User: What chemical problem does this site on a HEAT repeat domain-containing protein from Hymenobacter pose for a nanobody?

Target: MKKQFLLLAFGLVLAGTAVAQTYQAPTGYTLKAAEDYARYNAQVIEAVNWLEATPPTKEAAQRQPTNQFLMQWMTGTPAVSVQLQEYTAEITAKDPNLLMLFLGGWSRYQLQHPETKDAVLLNTEAVKTVLKGYQAGGYKRNKKIESLIALNDKGTLTDWVKAQMKSKG

Starting nanobody: QVQLQESGGGLVQAGGSLRLSCAASGSISSFSRMGWYRQAPGKQRELVAVILGWYPYYADSVKGRFTISRDNAKNTVYLQMDSLRPEDTAVYYCNARPRDDYTTFYWGQGTQVTVSS

Predicted starting complex, target first:
């Protein structure tokens, strides 16, 4: 009951093998018909969640194939229609990983809300994904993104997004 | 309506270069998605490269050898193909998606690229 009791309290921690469910990028996928794309909806959402939570300086072996899968899926799927605006270049052009977060956040939200046609909402959710991914760390300092984080904290990010879309039309 | 016309295919020796062009007509904004797919005999059609506004993306098999670019004034997208290999032999298709109608995909008729050893 003595040391074994302590091990029973934490014994599974000390003697146990931690079996982590490690994210793995999809491989061997086929994307030729519309039904092929829908088959991967869950994997798309998982991949975006992983990109958002994982600094680009970590797990590089998984990040490249993840980005490849997501880009191939997004270009051919009828389920989402990511639209880039001029402001998107201002916040993502310096780092392709930020663009992947934007594209991913849009696609994830639209998959989870397939009837949404609110362009301001879709742009805002894509931007929020960039902000959250940036805050997870591993990105070079980006003053534009930091200014948008401040707007989001004040509850004015959507108004900023609206203004960007109106100025470009 | 968007109409796509590819050009620039042909026969080239391994190690050579080709430049594909895709002229788009109709209402395509500078932020429309445009890209290139290819299909070799007996294989599935695969994404080669896509440009989303200003950002180019490449399949791993062509990264570093192919360059996609767009000329908005001419409504034309290009695929510069360098260091060509026999496995690049395929029909290359231009593809475009309207900005305001994501359920519609426009395809060109394709242009043959043949890389001889």
């Amino acid at each position: 009951m003595k040391k074994q009791f302590l091990l029973l309290a934490f014994g599974l921690v000390l003697a146990g093998t931690a079996v982590a469910q490690t994210y793995q990028a999809p491989t061997g996928y086929t994307l030729k018909a519309a039904e092929d794309y829908a088959r991967y909806n869950a994997q798309v959402i998982e991949a975006v969640n992983w990109l958002e939570a994982t600094p680009p300086t970590k797990e590089a072996a998984q990040r490249q194939p993840t980005n490849q899968f997501l880009m191939q899926w997004m270009t051919g799927t009828p389920a989402v229609s990511v639209q880039l605006q001029e402001y998107t270049a201002e916040i993502t052009a310096k780092d392709p990983n930020l663009l992947m977060l934007f594209l991913g956040g849009w696609s994830r939200y639209q998959l989870q809300h397939p009837e949404t046609k609110d362009a301001v909402l879709l742009n805002t959710e894509a931007v929020k994904t960039v902000l959250k991914g940036y805050q997870a760390g591993g990105y070079k300092r980006n003053k534009k993104i930091e200014s948008l984080i401040a707007l989001n904290d004040k509850g004015t990010l959507t108004d900023w997004v609206k203004a960007q879309m109106k100025s470009k039309g | 309506q968007v109409q796509l016309q590819e050009s620039g295919g042909g026969l080239v020796q391994a190690g050579g270069s080709l430049r594909l062009s895709c002229a788009a007509s109709g209402s395509i904004s500078s932020f429309s998605r445009m890209g290139w797919y290819r299909q070799a005999p007996g294989k599935q059609r695969e994404l080669v490269a896509v440009i989303l506004g200003w950002y180019p993306y490449y399949a791993d098999s062509v990264k570093g050898r192919f360059t996609i670019s767009r000329d908005n004034a001419k409504n034309t997208v290009y695929l510069q193909m360098d260091s060509l290999r026999p496995e690049d032999t395929a029909v290359y298709y231009c593809n475009a998606r309207p900005r305001d109608d994501y359920t519609t995909f426009y395809w060109g008729q394709g242009t043959q690229v043949t890389v001889s050893s």

Model: The site combines helices and loops, with greasy side chains beside polar groups. A binder must cover it while compensating for any hydrogen bonds to water that it displaces. All structures and binding effects here are computed, not measured, and may be mistaken. Numbering is sequential along each chain and follows no antibody scheme.

User: The starting nanobody is our template. Its L52, in CDR2, rests against target M71, L84 and L103, while D100 in CDR3 has no steady contact. Is binding lost with L52Q+D100E?

Model: Yes, predicted binding declines sharply, and no reliable pose emerges. A polar amide among greasy residues is a plausible cause, though the edits are not separated here.

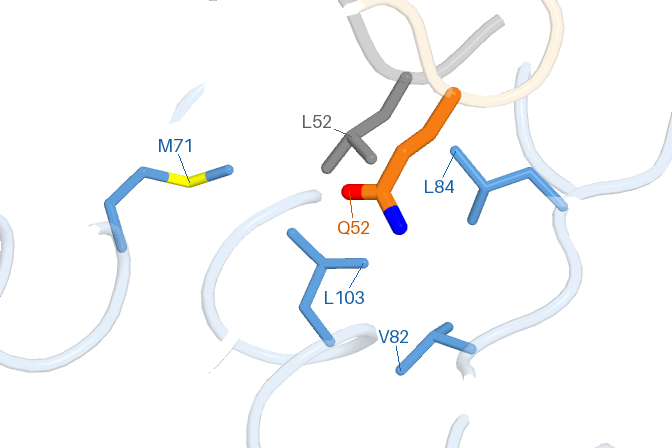
L52Q, with the old side chain gray, the new one orange, and target M71, L84 and L103 blue. The close-ups each come from a single predicted structure, whose polar contacts are dashed; the discussion ignores those that don't recur across predictions.

User: Answer with up, down, or flat: how does L52Y, at that same greasy patch, affect binding?

Model: Far down in the prediction, with no dependable placement. Tyrosine may be too bulky or too polar for the space leucine fills.

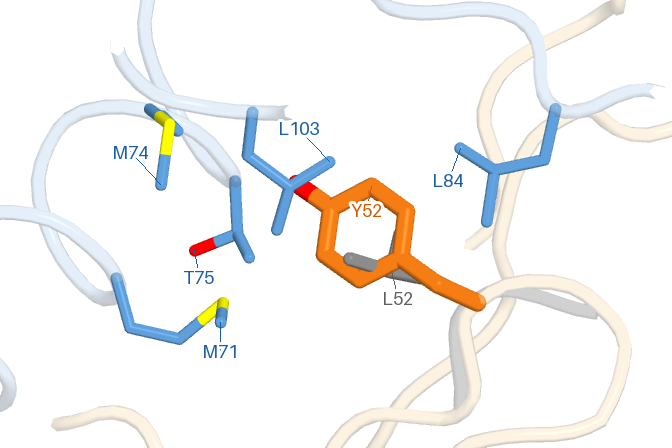
L52Y beside target M71, L84 and L103.

User: Binder Y57 in CDR2 lies against target M71. Would you expect Y57D to loosen the hold?

Model: Yes, the modelled hold loosens greatly, leaving the pose uncertain. A short carboxylate probably cannot cover methionine as a ring does.

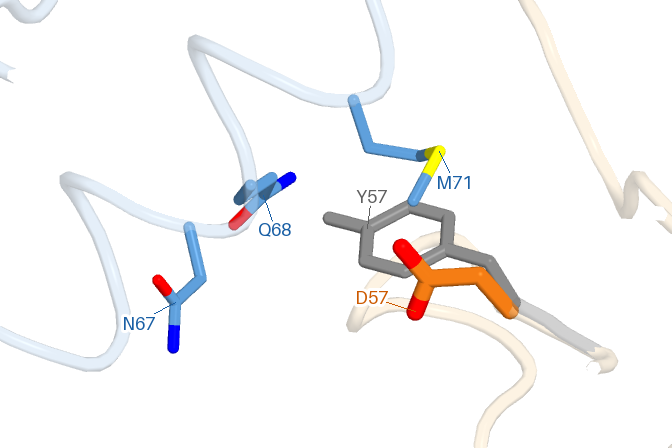
Y57D laid onto the template's pose, near target N67, Q68 and M71.

User: Near binder L52 and its greasy patch, W54 touches target A89. Is binding lost with L52E+W54Y?

Model: Yes, predicted binding falls steeply, without a credible complex. Burying a charge at position 52 is likely costly, and the smaller ring may contribute.

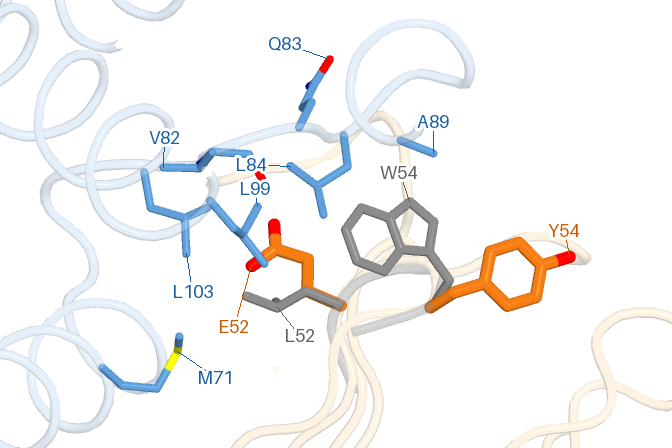
L52E+W54Y laid onto the template's pose, near target M71, L84 and A89.

User: Binder Y55 in CDR2 touches target L99, and R97 in CDR3 hydrogen-bonds to the backbone of target T77 and V80. Up, down, or flat for Y55L+R97L?

Model: Far down, as computed, and no pose is convincing. Leucine cannot replace arginine's hydrogen bonds, though either edit could be responsible.

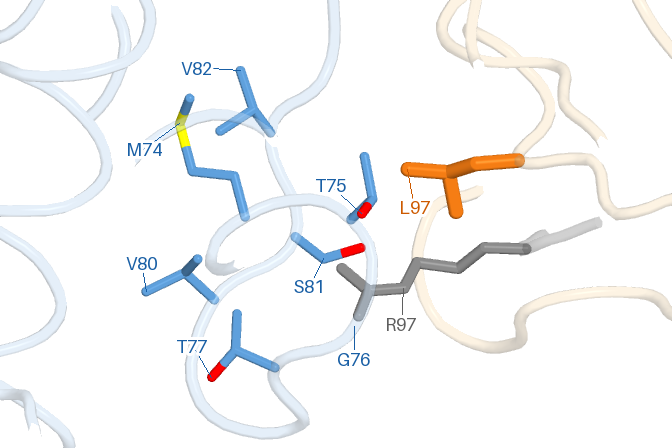
R97L beside target M74, T77 and V80.

User: Binder F31 in CDR1 has no stable contact, V50 in CDR2 meets target T75, and W54 meets target A89. Would you expect F31G+V50N+W54I to loosen the hold?

Model: Yes, the predicted hold is much looser, with no settled pose. Added loop flexibility, added polarity and a lost ring could each matter.

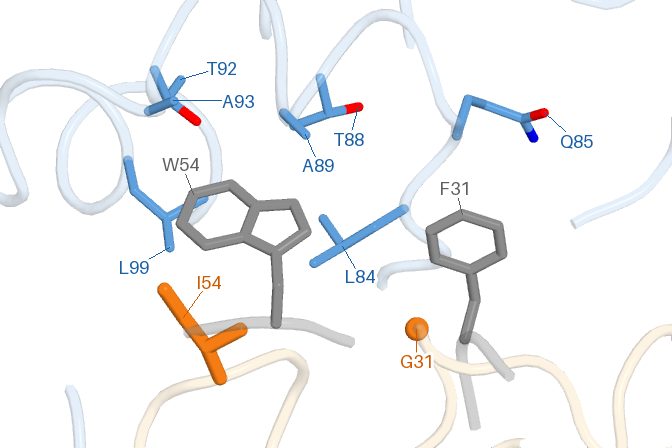
W54I and F31G with target L84, T88 and A89.

User: Binder Y102 in CDR3 lies along target P78 through S81, Y55 touches target L99, and F31 lacks a steady partner. Is binding lost with F31L+Y55D+Y102F?

Model: Yes, computed binding declines heavily. With three edits and no trustworthy pose, the cause stays open.

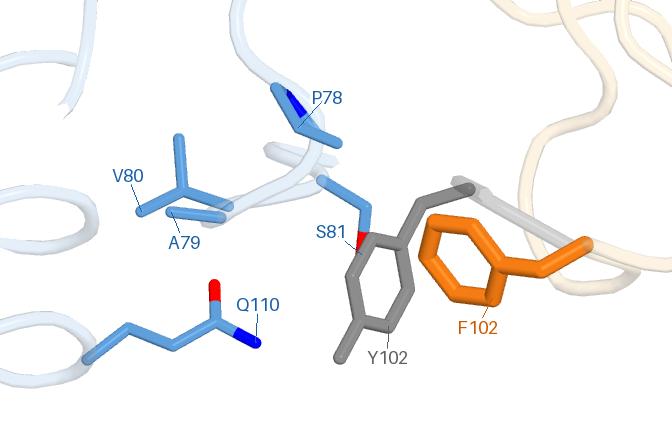
Y102F laid onto the template's pose, near target P78, V80 and S81.

User: Up, down, or flat for Y55V alone, at the contact with target L99?

Model: Down by a large predicted margin, with the placement unresolved. Valine may lack the reach or polar group this spot needs, or its branching may strain the loop.

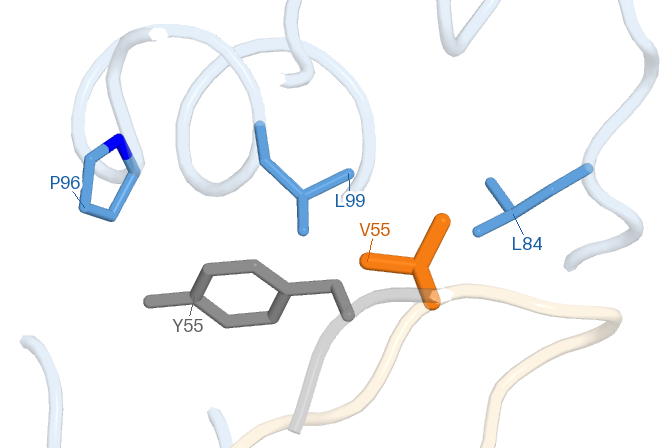
Y55V beside target L84, P96 and L99.

User: Would you expect Y102P, replacing the ring along target P78 through S81, to loosen the hold?

Model: No, it tightens the predicted hold, and this mutant becomes the template. Proline touches only target S81. Binder W54 gains target T88, while L52 loses target L84. Contacts alone do not explain the gain, but proline may stiffen CDR3 in a useful shape.

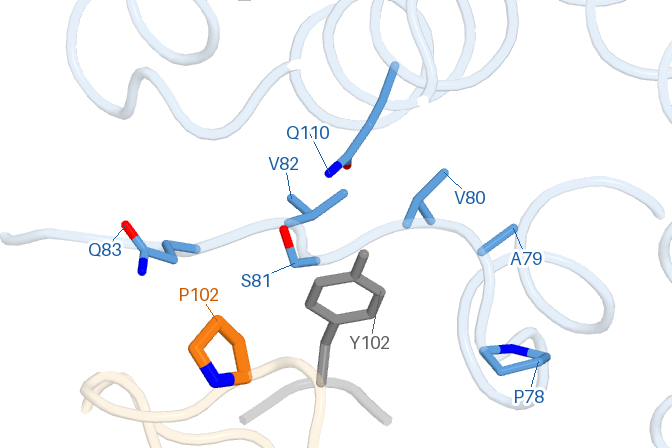
Y102P beside target P78, V80 and S81.

User: Is binding lost with Y57W, which enlarges the ring on target M71?

Model: No, predicted binding is about preserved, and the template keeps Y57. Tryptophan reaches target Q68 as well as M71. Losses elsewhere may offset that: binder Y55 leaves target P96, F105 leaves target T77, and R97 loses a backbone bond to target M74.

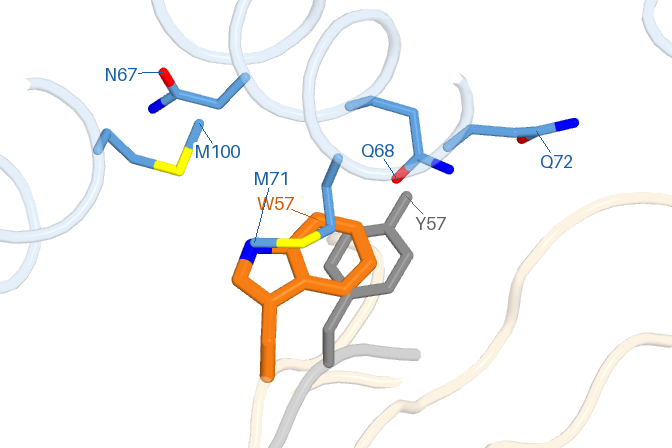
Y57W beside target Q68 and M71.

User: Binder V50 sits against target T75. Up, down, or flat for V50H?

Model: Sharply down in the prediction, with no clear pose. A larger, polar ring probably fits poorly so close to the helix.

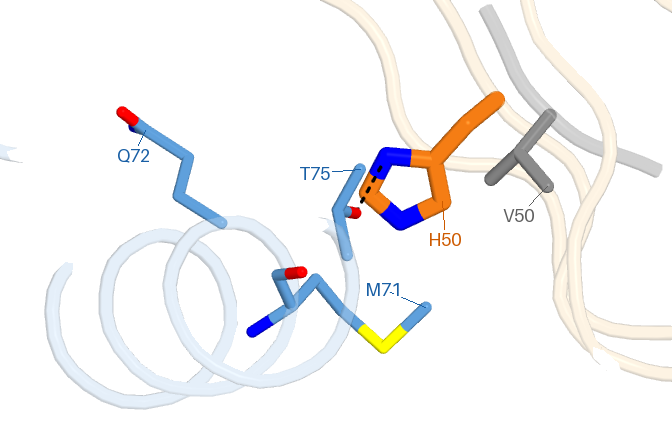
V50H beside target M71, Q72 and T75.

User: Binder R33 in CDR1 now only grazes target T75. Would you expect R33N to loosen the hold?

Model: No, the modelled hold tightens, and the template takes R33N. Asparagine just brushes target V82, but binder L52 gains target T75 and W54 hydrogen-bonds to target T88, while Y55 leaves target P96. The shorter side chain may let CDR2 settle better.

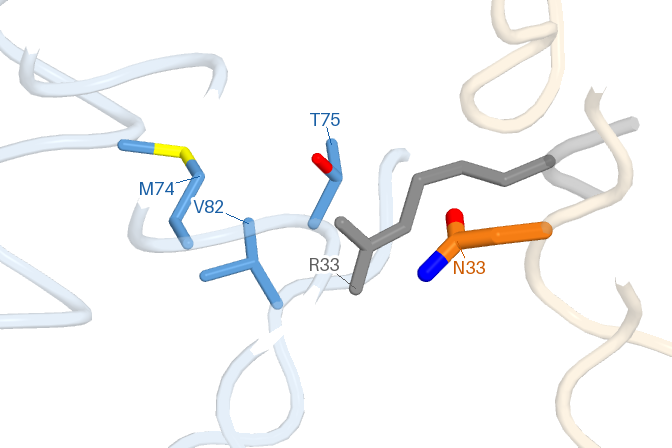
R33N beside target M74, T75 and V82.

User: Binder S32 in CDR1 touches target Q83, Y55 target L99, and Y57 target M71. Is binding lost with S32A+Y55I+Y57H?

Model: Yes, predicted binding declines greatly, although a pose remains. A32 skims target V82, I55 meets target A89 and L99, and H57 keeps target M71. The framework gains contacts, but binder L52 loses target T75, and W54 loses target L84 and T88. Disturbed CDR2 packing may outweigh the gains.

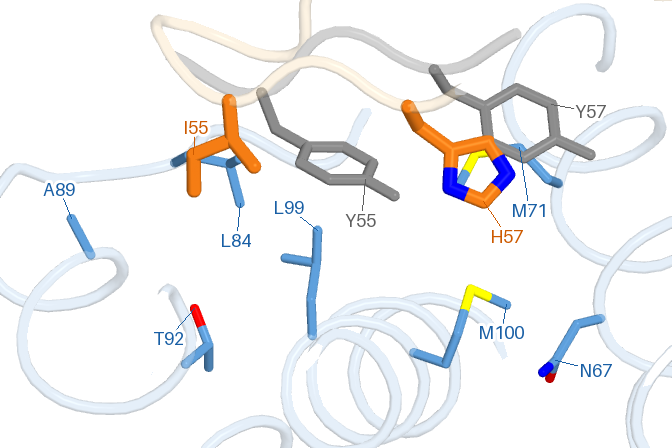
Y55I and Y57H beside target M71, A89 and L99.

User: Binder R97 bonds to the backbone of target M74, T77 and V80. Up, down, or flat for R97L alone?

Model: Far down, as modelled, with no reliable complex. Arginine likely satisfies exposed carbonyls where the target helix gives way to a loop, which a hydrocarbon cannot do.

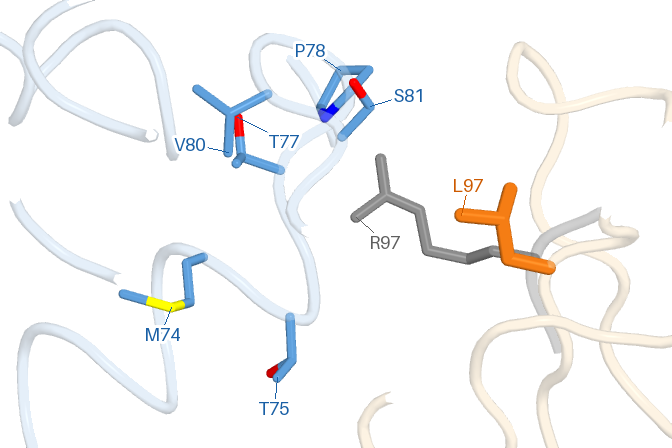
R97L laid onto the template's pose, near target M74, T77 and V80.

User: Besides those R97 bonds, CDR3 has T103 grazing target P78 and F105 covering target G76 through P78. Would you expect R97G+T103F+F105L to loosen the hold?

Model: Yes, the computed hold loosens severely, and the pose is undetermined. Losing arginine could suffice, so this says little about the other edits.

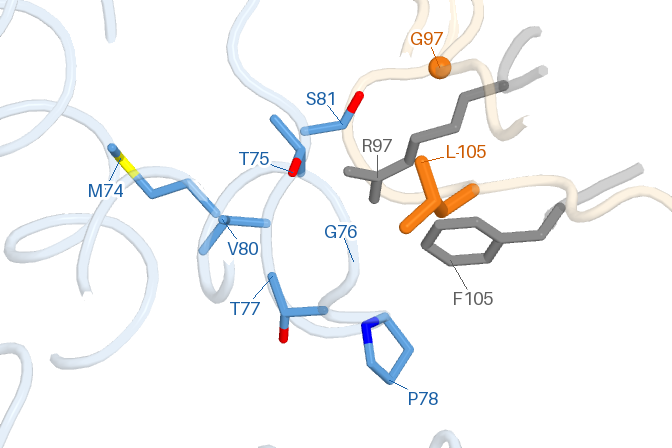
F105L and R97G beside target G76, T77 and P78.

User: Binder L52 now rests on target M71 and T75. Is binding lost with L52Q alone?

Model: Yes, predicted binding drops steeply, with no secure placement. Glutamine is close to leucine in size, which points to polarity as the problem.

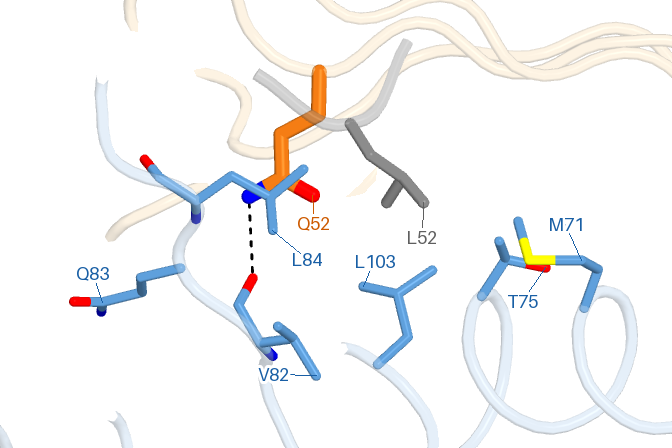
L52Q beside target M71, T75 and L84.

User: Binder I28 in CDR1 has no steady contact, L52 meets target M71 and T75, and Y57 meets target M71. Up, down, or flat for I28L+L52I+Y57W?

Model: Up in the prediction, and all three enter the template. I52 adds target L84, W57 adds target Q68 and M100, and L28 still lacks a partner. Binder N33 gains target T75, and framework L47 gains target M71 and a backbone bond to Q68. Binder Q44 loses target K32, and W54 loses target L84 and T88. Better hydrophobic coverage may explain the gain, but no edit earns sole credit.

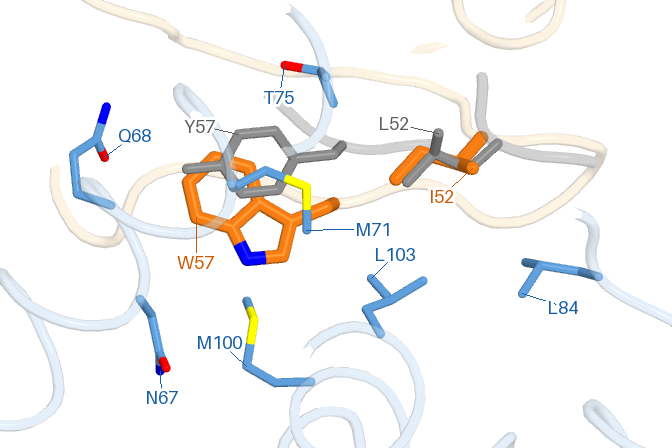
L52I and Y57W beside target Q68, M71, L84 and M100.

User: Binder Y55 now touches target L84, A89 and L99 and bonds to the A89 backbone, while F105 touches target G76. Would you expect Y55D+F105L to loosen the hold?

Model: No, the predicted hold tightens, and the template takes both. D55 hydrogen-bonds to target T92 while keeping L99, and L105 keeps target G76. Binder I52 gains target L103, and W57 gains target N67. The new bond may help, but the edits are not separated. Y55D also appears in an earlier, much poorer mutant, so context may matter.

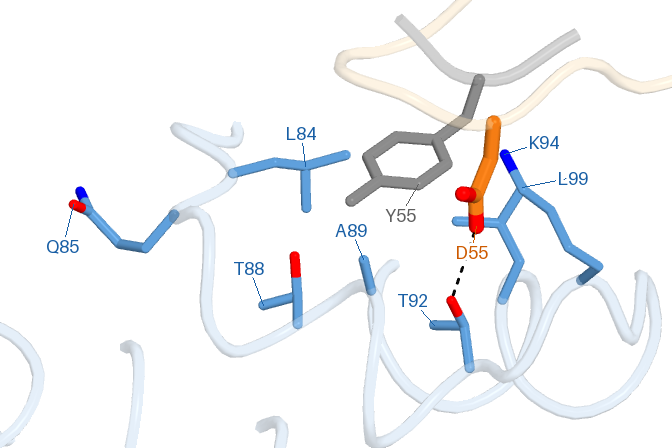
Y55D beside target A89, T92 and L99.

User: Which design comes out best?

Model: The one carrying I28L+R33N+L52I+Y55D+Y57W+Y102P+F105L, which has a confidently modelled interface and is predicted to bind far better than the start.

Its sequence: QVQLQESGGGLVQAGGSLRLSCAASGSLSSFSNMGWYRQAPGKQRELVAVIIGWDPWYADSVKGRFTISRDNAKNTVYLQMDSLRPEDTAVYYCNARPRDDPTTLYWGQGTQVTVSS

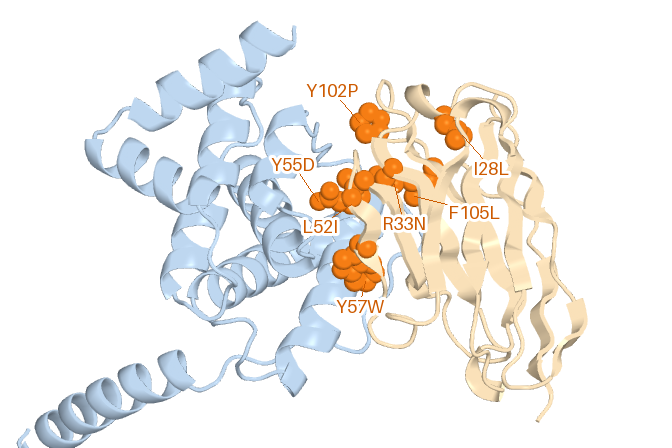
The final complex, with the target pale blue, the binder pale orange and the changed side chains as orange spheres.

User: What does this target want from a binder?

Model: The predictions favor hydrophobic cover around target M71, T75, L84 and L103. That means compact valine at binder position 50, leucine or isoleucine at 52, and a large aromatic at 57. They also favor R97, donating hydrogen bonds to the target backbone at M74, T75, T77 and V80.

Around that core, they favor asparagine at binder position 33 and proline at 102. Aspartate at 55, bonding to target T92, is favored in company with L105. Binder L47 and W54 add contacts, though neither is tested alone.

They disfavor glutamine or tyrosine at binder position 52, histidine at 50, valine at 55, aspartate at 57, and giving up the arginine at 97.